How does a small helical protein grip a surface where greasy side chains sit among charges and exposed backbone? That is the problem posed by this site on the bacterial FdxN element excision controlling factor protein. Its strands and loops offer nonpolar surface to bury, but any polar group covered along the way gives up water and needs a new partner.

Target sequence: MDTSATYRNIIKQILLKYAQLRPSHGEIRLDVVFDEIRDRYALMQVGWDQGRRIRGNLIYITMQNEKIYIEYDGIEQGITKELILAGIPEQQIILAFLPEPLPALT

Starting minibinder, 83 residues: MSELKRKIAAAVKAGSIEELRELAEEYREKSGNAGDFLEFAVEFLEEAKKEGKKVTLEDVIEKARNSDNAVADFANYLKFFDR

Every structure and effect described here comes from computational prediction, not measurement. Each mutation is made on the best design so far, the incumbent, and judged against it.

## Round 1: Arg83

Arginine 83, the binder's last residue, has no steady contact with the target. Mutating it to phenylalanine leaves the ranking about the same, and the starting design stays. The ring rests on target Ser24, apparently adding little.

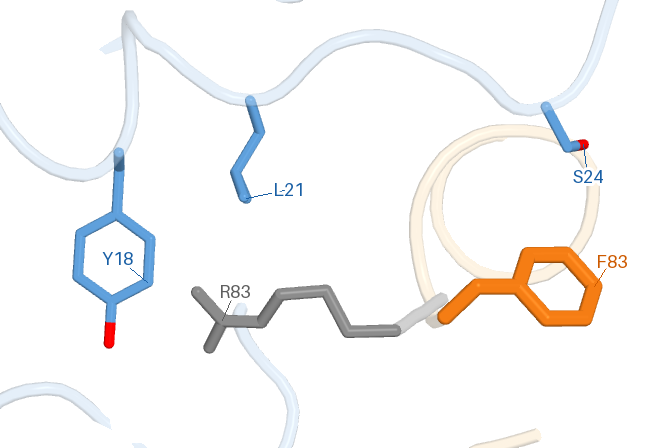
Arginine 83 (gray) to phenylalanine (orange), with target Tyr18, Leu21 and Ser24 in blue. These views use one predicted model apiece and draw its polar contacts as dashes; the description keeps to bonds found in a majority of the models.

## Round 2: Asn33

Asparagine 33 to glutamine lengthens a helix 3 residue that lies against target Tyr72, Asp73 and Gly74. The mutation is predicted to be harmless but is not kept. Glutamine loses the tyrosine contact yet preserves a backbone-to-backbone hydrogen bond with target Asp73, which may explain the tolerance.

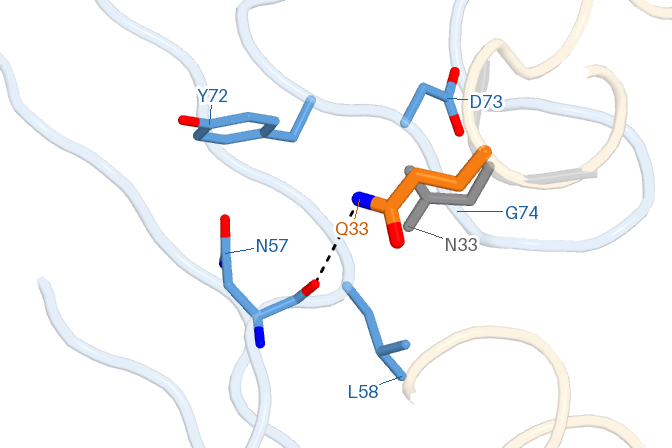
Asparagine 33 to glutamine, with target Tyr72, Asp73 and Gly74.

## Round 3: Ser31

Serine 31 to asparagine replaces a loop hydroxyl that hydrogen-bonds to the backbone of target Asp73 and Ile75. This is computed to be unfavorable, so serine stays. No reliable bound structure emerges, leaving only the inference that the larger amide fits poorly.

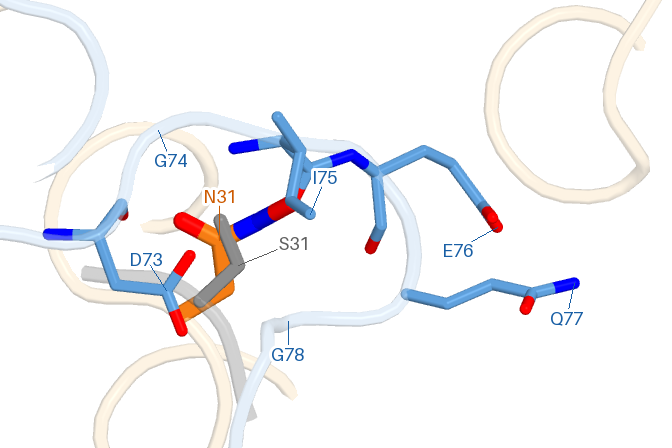
Serine 31 to asparagine, beside target Asp73 through Gly78.

## Round 4: Asp73

The binder's own Asp73, in helix 5, touches target Gly56 and hydrogen-bonds to target Gln45 and Tyr72. Aspartate 73 to threonine ranks level with the incumbent and is set aside. Threonine adds packing against target Gln45 and Leu58 but loses the bond to the tyrosine, plausibly an even trade.

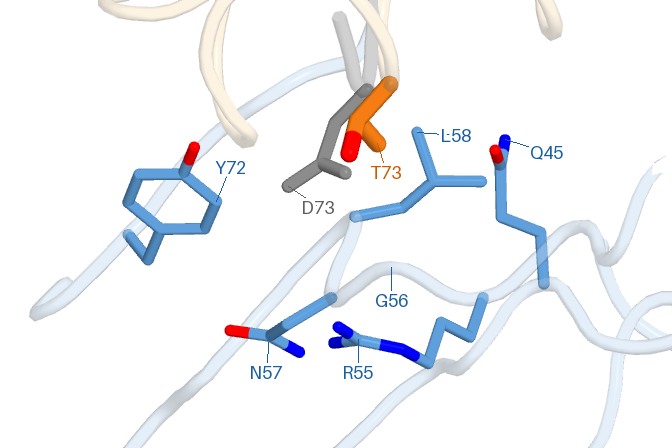
Aspartate 73 to threonine, with target Gln45, Gly56, Leu58 and Tyr72.

## Round 5: Tyr77

Tyrosine 77 to methionine alters a helix 5 residue that contacts target Leu58 and Ile75 and has a backbone hydrogen bond with target Gln45. The variant is expected to be a stronger binder and becomes the incumbent. Of those partners, methionine keeps only Leu58, while binder Lys30 gains a hydrogen bond to target Gln77. A flexible nonpolar chain may let the interface settle better than a rigid ring does.

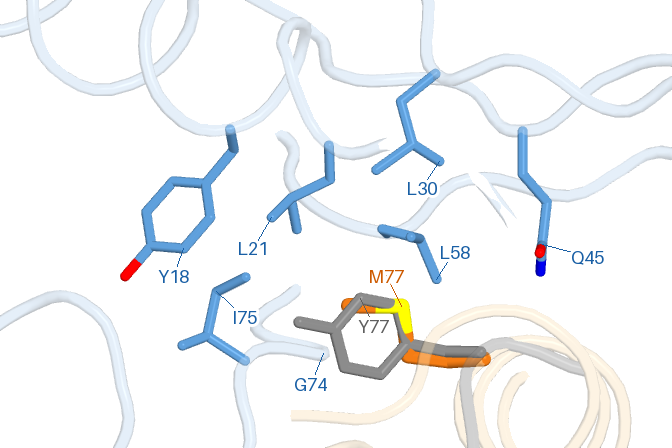
Tyrosine 77 to methionine, with target Gln45, Leu58 and Ile75.

## Round 6: Arg83

Binder Arg83 now leans on target Leu21. Arginine 83 to tyrosine is computed to be neutral, and the incumbent stands. Tyrosine touches target Leu21 and Glu76 and hydrogen-bonds to the backbone of target Gly74, so extra contacts need not improve a design.

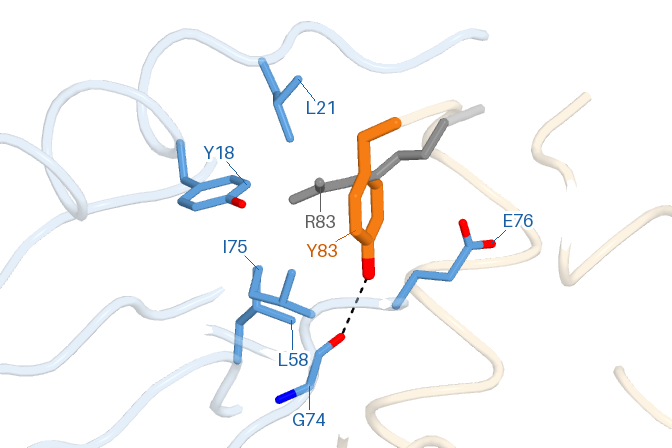
Arginine 83 to tyrosine, with target Leu21, Gly74 and Glu76.

## Round 7: Arg65

Arginine 65 to glutamate reverses a charge in helix 4, where the arginine makes packing contact and a backbone hydrogen bond with the similarly positive target Arg52. The ranking barely moves, and arginine stays. Glutamate forms a salt bridge with target Arg52, but losing the earlier contacts may cancel that benefit.

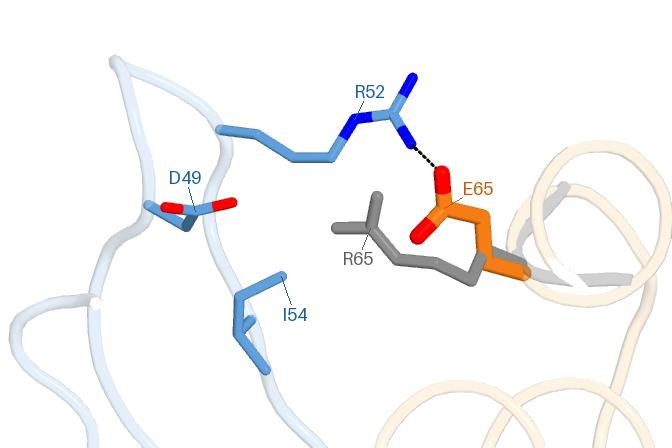
Arginine 65 to glutamate, with target Asp49, Arg52 and Ile54.

## Round 8: Phe81

Phenylalanine 81 to valine shrinks a loop residue nestled among target Leu21, Arg22, Pro23, Ile28 and Leu30. The mutation is predicted to diminish binding and is dropped. Valine makes no lasting contact, probably because it cannot reach into this largely nonpolar patch.

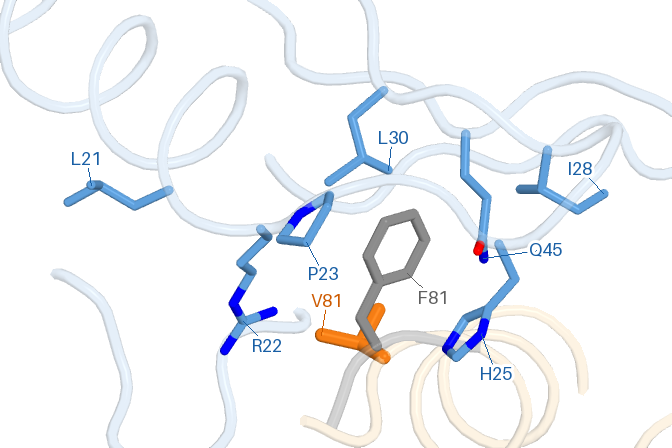
Phenylalanine 81 to valine, with target Leu21, Pro23, Ile28 and Leu30.

## Round 9: Ser31

Serine 31 to isoleucine puts a branched hydrocarbon where the hydroxyl bonds to the backbone of target Asp73 and Ile75. It ranks far lower than the incumbent. The binder cannot be placed with confidence, but isoleucine has no way to make those side-chain bonds and may also crowd the target's loop.

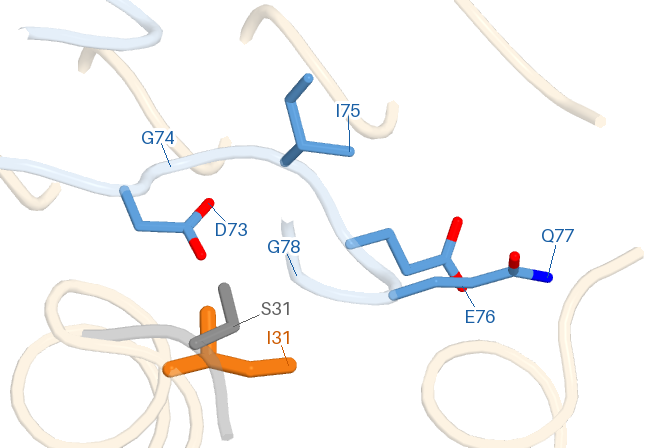
Serine 31 to isoleucine, with target Asp73, Gly74 and Ile75.

## Round 10: Phe80

Phenylalanine 80 to glutamine removes a helix 5 ring that spans target His25, Ile28, Asp49 and Ile54. A weaker binder is expected, so phenylalanine remains. Glutamine retains the backbone hydrogen bonds to target Ser24 but packs only against target Ile28, suggesting that the ring's broad coverage matters.

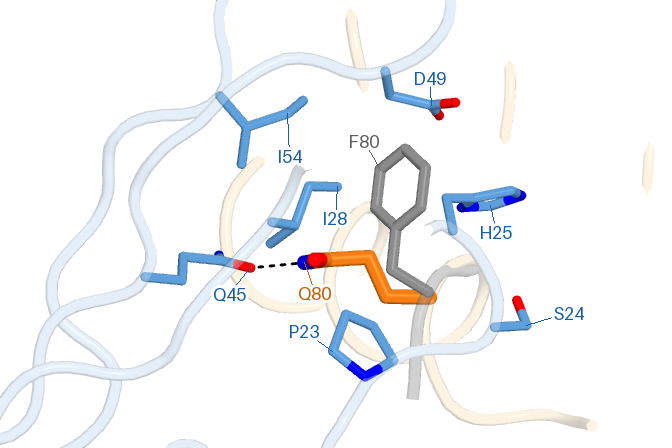
Phenylalanine 80 to glutamine, with target Ser24, His25, Ile28, Asp49 and Ile54.

## Round 11: Leu78

Leucine 78 to methionine changes a helix 5 residue with no consistent target partner. The swap is predicted to be harmless, though it is not carried forward. Methionine finds no steady partner either, which probably accounts for the indifference.

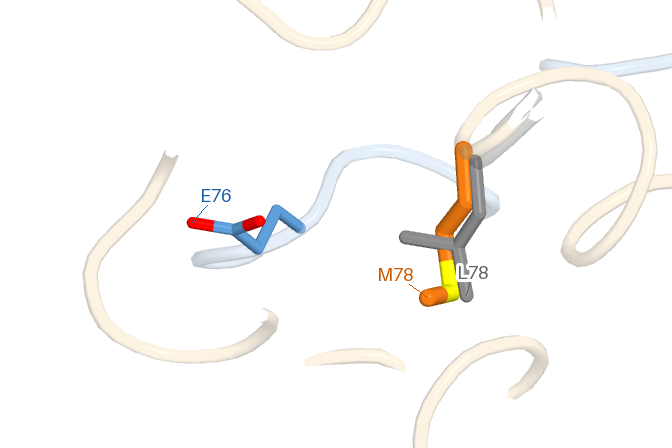
Leucine 78 to methionine, with target Glu76.

## Round 12: Gly32

Glycine 32 to phenylalanine adds a ring in helix 3, where the glycine's backbone hydrogen-bonds to that of target Asp73. The change is computed to be unfavorable and is discarded. The modelled complex is too uncertain to interpret; the ring may lack room, or the chain may need glycine's flexibility.

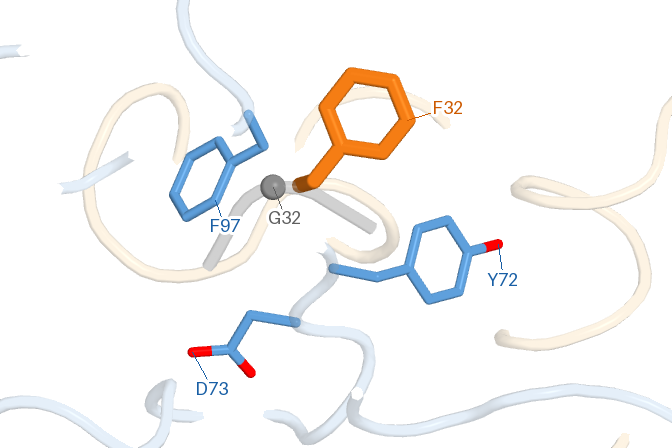
Glycine 32 to phenylalanine, with target Tyr72, Asp73 and Phe97.

## Round 13: Arg83

Arginine 83 to glutamine puts a neutral amide in place of the charged side chain resting on target Leu21. This is predicted to boost binding, giving a new incumbent. Glutamine lies against target Glu76 and hydrogen-bonds to its backbone. Phenylalanine and tyrosine also remove the charge, without benefit, so this particular bond is the likelier cause.

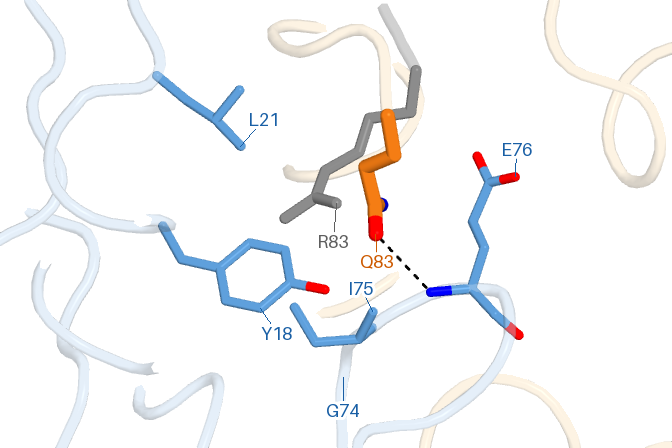
Arginine 83 to glutamine, with target Leu21, Ile75 and Glu76.

## Round 14: Met77

Methionine 77 to tyrosine restores the starting residue where methionine touches target Leu58. The variant is expected to be a much weaker binder, and methionine stays. Tyrosine reaches the same leucine, but binder Asp73 and Gln83 lose their bonds to the backbone of target Asn57 and Glu76, respectively. Although other contacts form, the ring may shift its neighbors out of their best positions.

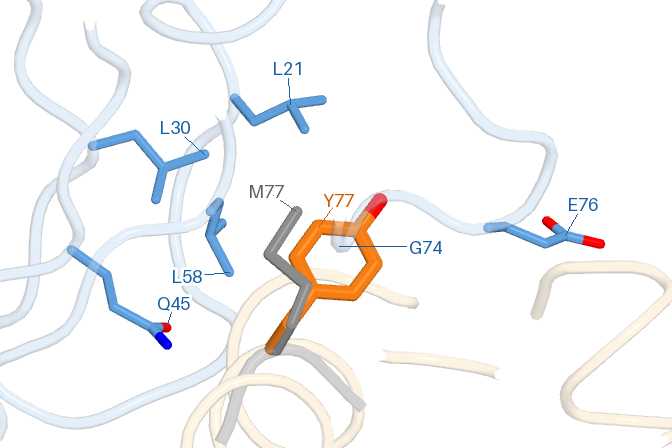
Methionine 77 to tyrosine, with target Gln45, Leu58 and Glu76.

## Round 15: Ser31

Serine 31 to glycine deletes the side chain that bonds to the backbone of target Asp73 and Ile75. The deletion is predicted to be harmful and is not adopted. Glycine only grazes target Asp73 and Phe97. Small size alone seems insufficient without the hydroxyl.

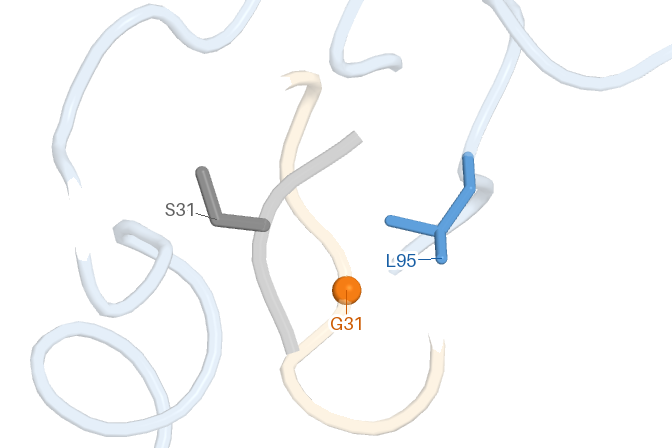
Serine 31 to glycine, with the old binder laid onto the new pose and target Leu95 drawn.

## Round 16: Lys79

Lysine 79 to leucine replaces a helix 5 residue that just brushes target Ser24, His25 and Asp49. The variant ranks higher and takes over as incumbent. Leucine settles against target His25, whose ring plausibly suits a compact nonpolar neighbor. Contacts also shift elsewhere, including loss of the backbone bond between binder Gly32 and target Asp73.

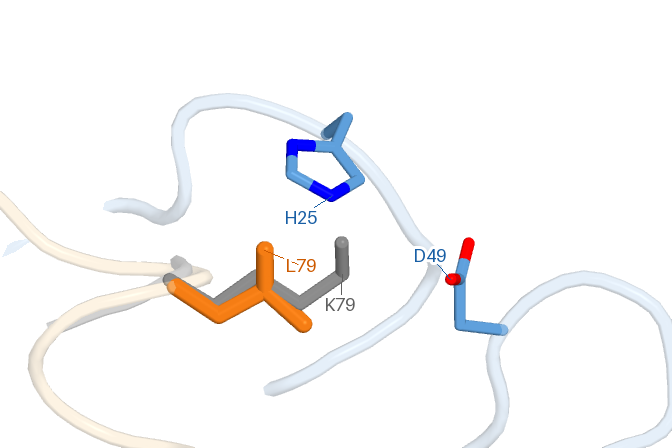
Lysine 79 to leucine, with target His25 and Asp49.

## Round 17: Glu29

Glutamate 29 to lysine reverses the charge of a loop residue lying on target Leu98. Predicted binding is essentially unchanged, and glutamate stays. Lysine skims target Leu95, Phe97, Leu98 and Leu102, uncharged residues that presumably prefer neither sign.

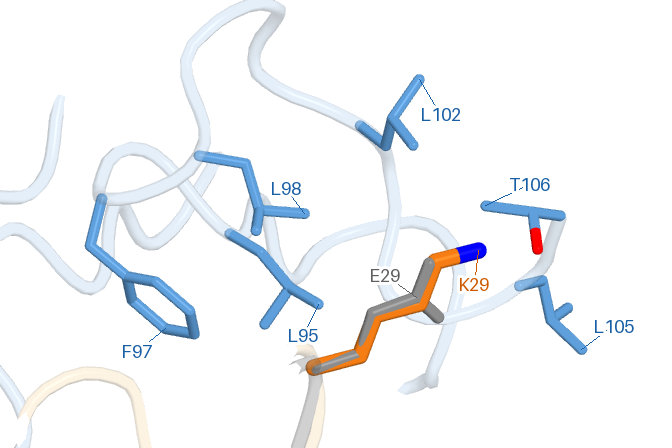
Glutamate 29 to lysine, with target Leu95, Phe97, Leu98 and Leu102.

## Round 18: Ser31

Serine 31 to threonine adds a methyl beside the hydroxyl that engages the backbone of target Asp73 and Ile75. The mutation is computed to be strongly unfavorable, and the incumbent holds. Threonine presses against target Asp73, Gln77 and Gly78 without making serine's hydrogen bonds. The methyl probably keeps the hydroxyl from lining up.

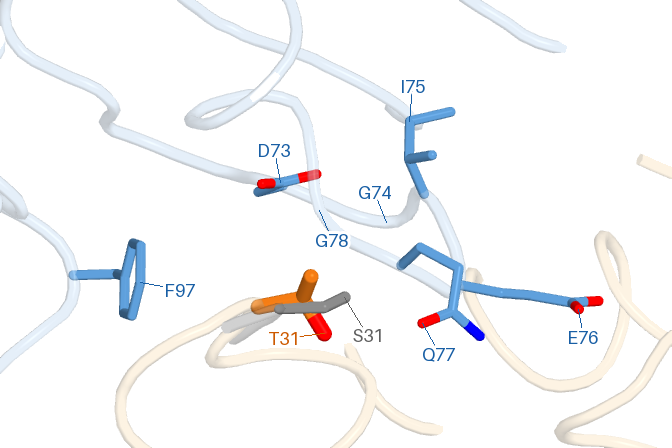
Serine 31 to threonine, with target Asp73, Ile75, Gln77 and Gly78.

## The resulting design

The best design is the incumbent from round 16, which ranks far higher than the start. It carries tyrosine 77 to methionine, lysine 79 to leucine and arginine 83 to glutamine.

Final sequence: MSELKRKIAAAVKAGSIEELRELAEEYREKSGNAGDFLEFAVEFLEEAKKEGKKVTLEDVIEKARNSDNAVADFANMLLFFDQ

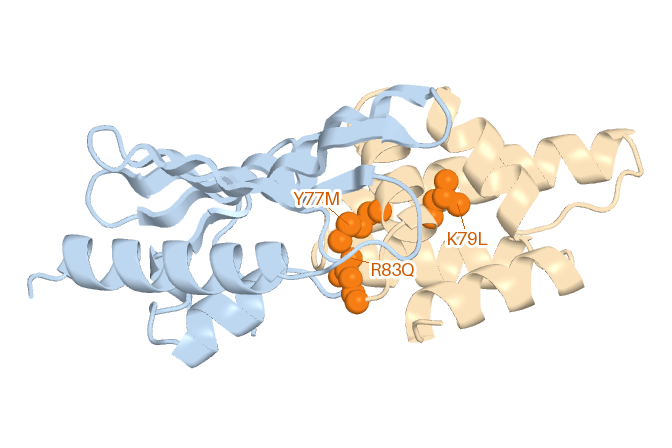
The final complex, with the target pale blue, the binder pale orange and the side chains that differ from the start as orange spheres.

## What this target wants

The predictions favor a precise polar contact paired with broad nonpolar packing. Binder Ser31 supplies the first, bonding to the backbone of target Asp73 and Ile75, and it outranks asparagine, isoleucine, glycine and threonine. Binder Phe80 and Phe81 supply the second, covering the target's loop from Leu21 to His25 and the nearby strands.

Around these anchors, the predictions prefer flexible methionine at binder position 77 against target Leu58, nonpolar leucine at 79 against target His25, and a glutamine amide at 83 that reaches the backbone of target Glu76. Binder positions 29, 33, 65, 73 and 78 each tolerate the one substitution tried, and even a new salt bridge at 65 brings no predicted gain.

The changes they advise against in the binder are replacing Ser31, especially with a beta-branched residue, placing a bulky ring at 32 or 77, and trading the aromatics for a polar side chain at 80 or a short one at 81.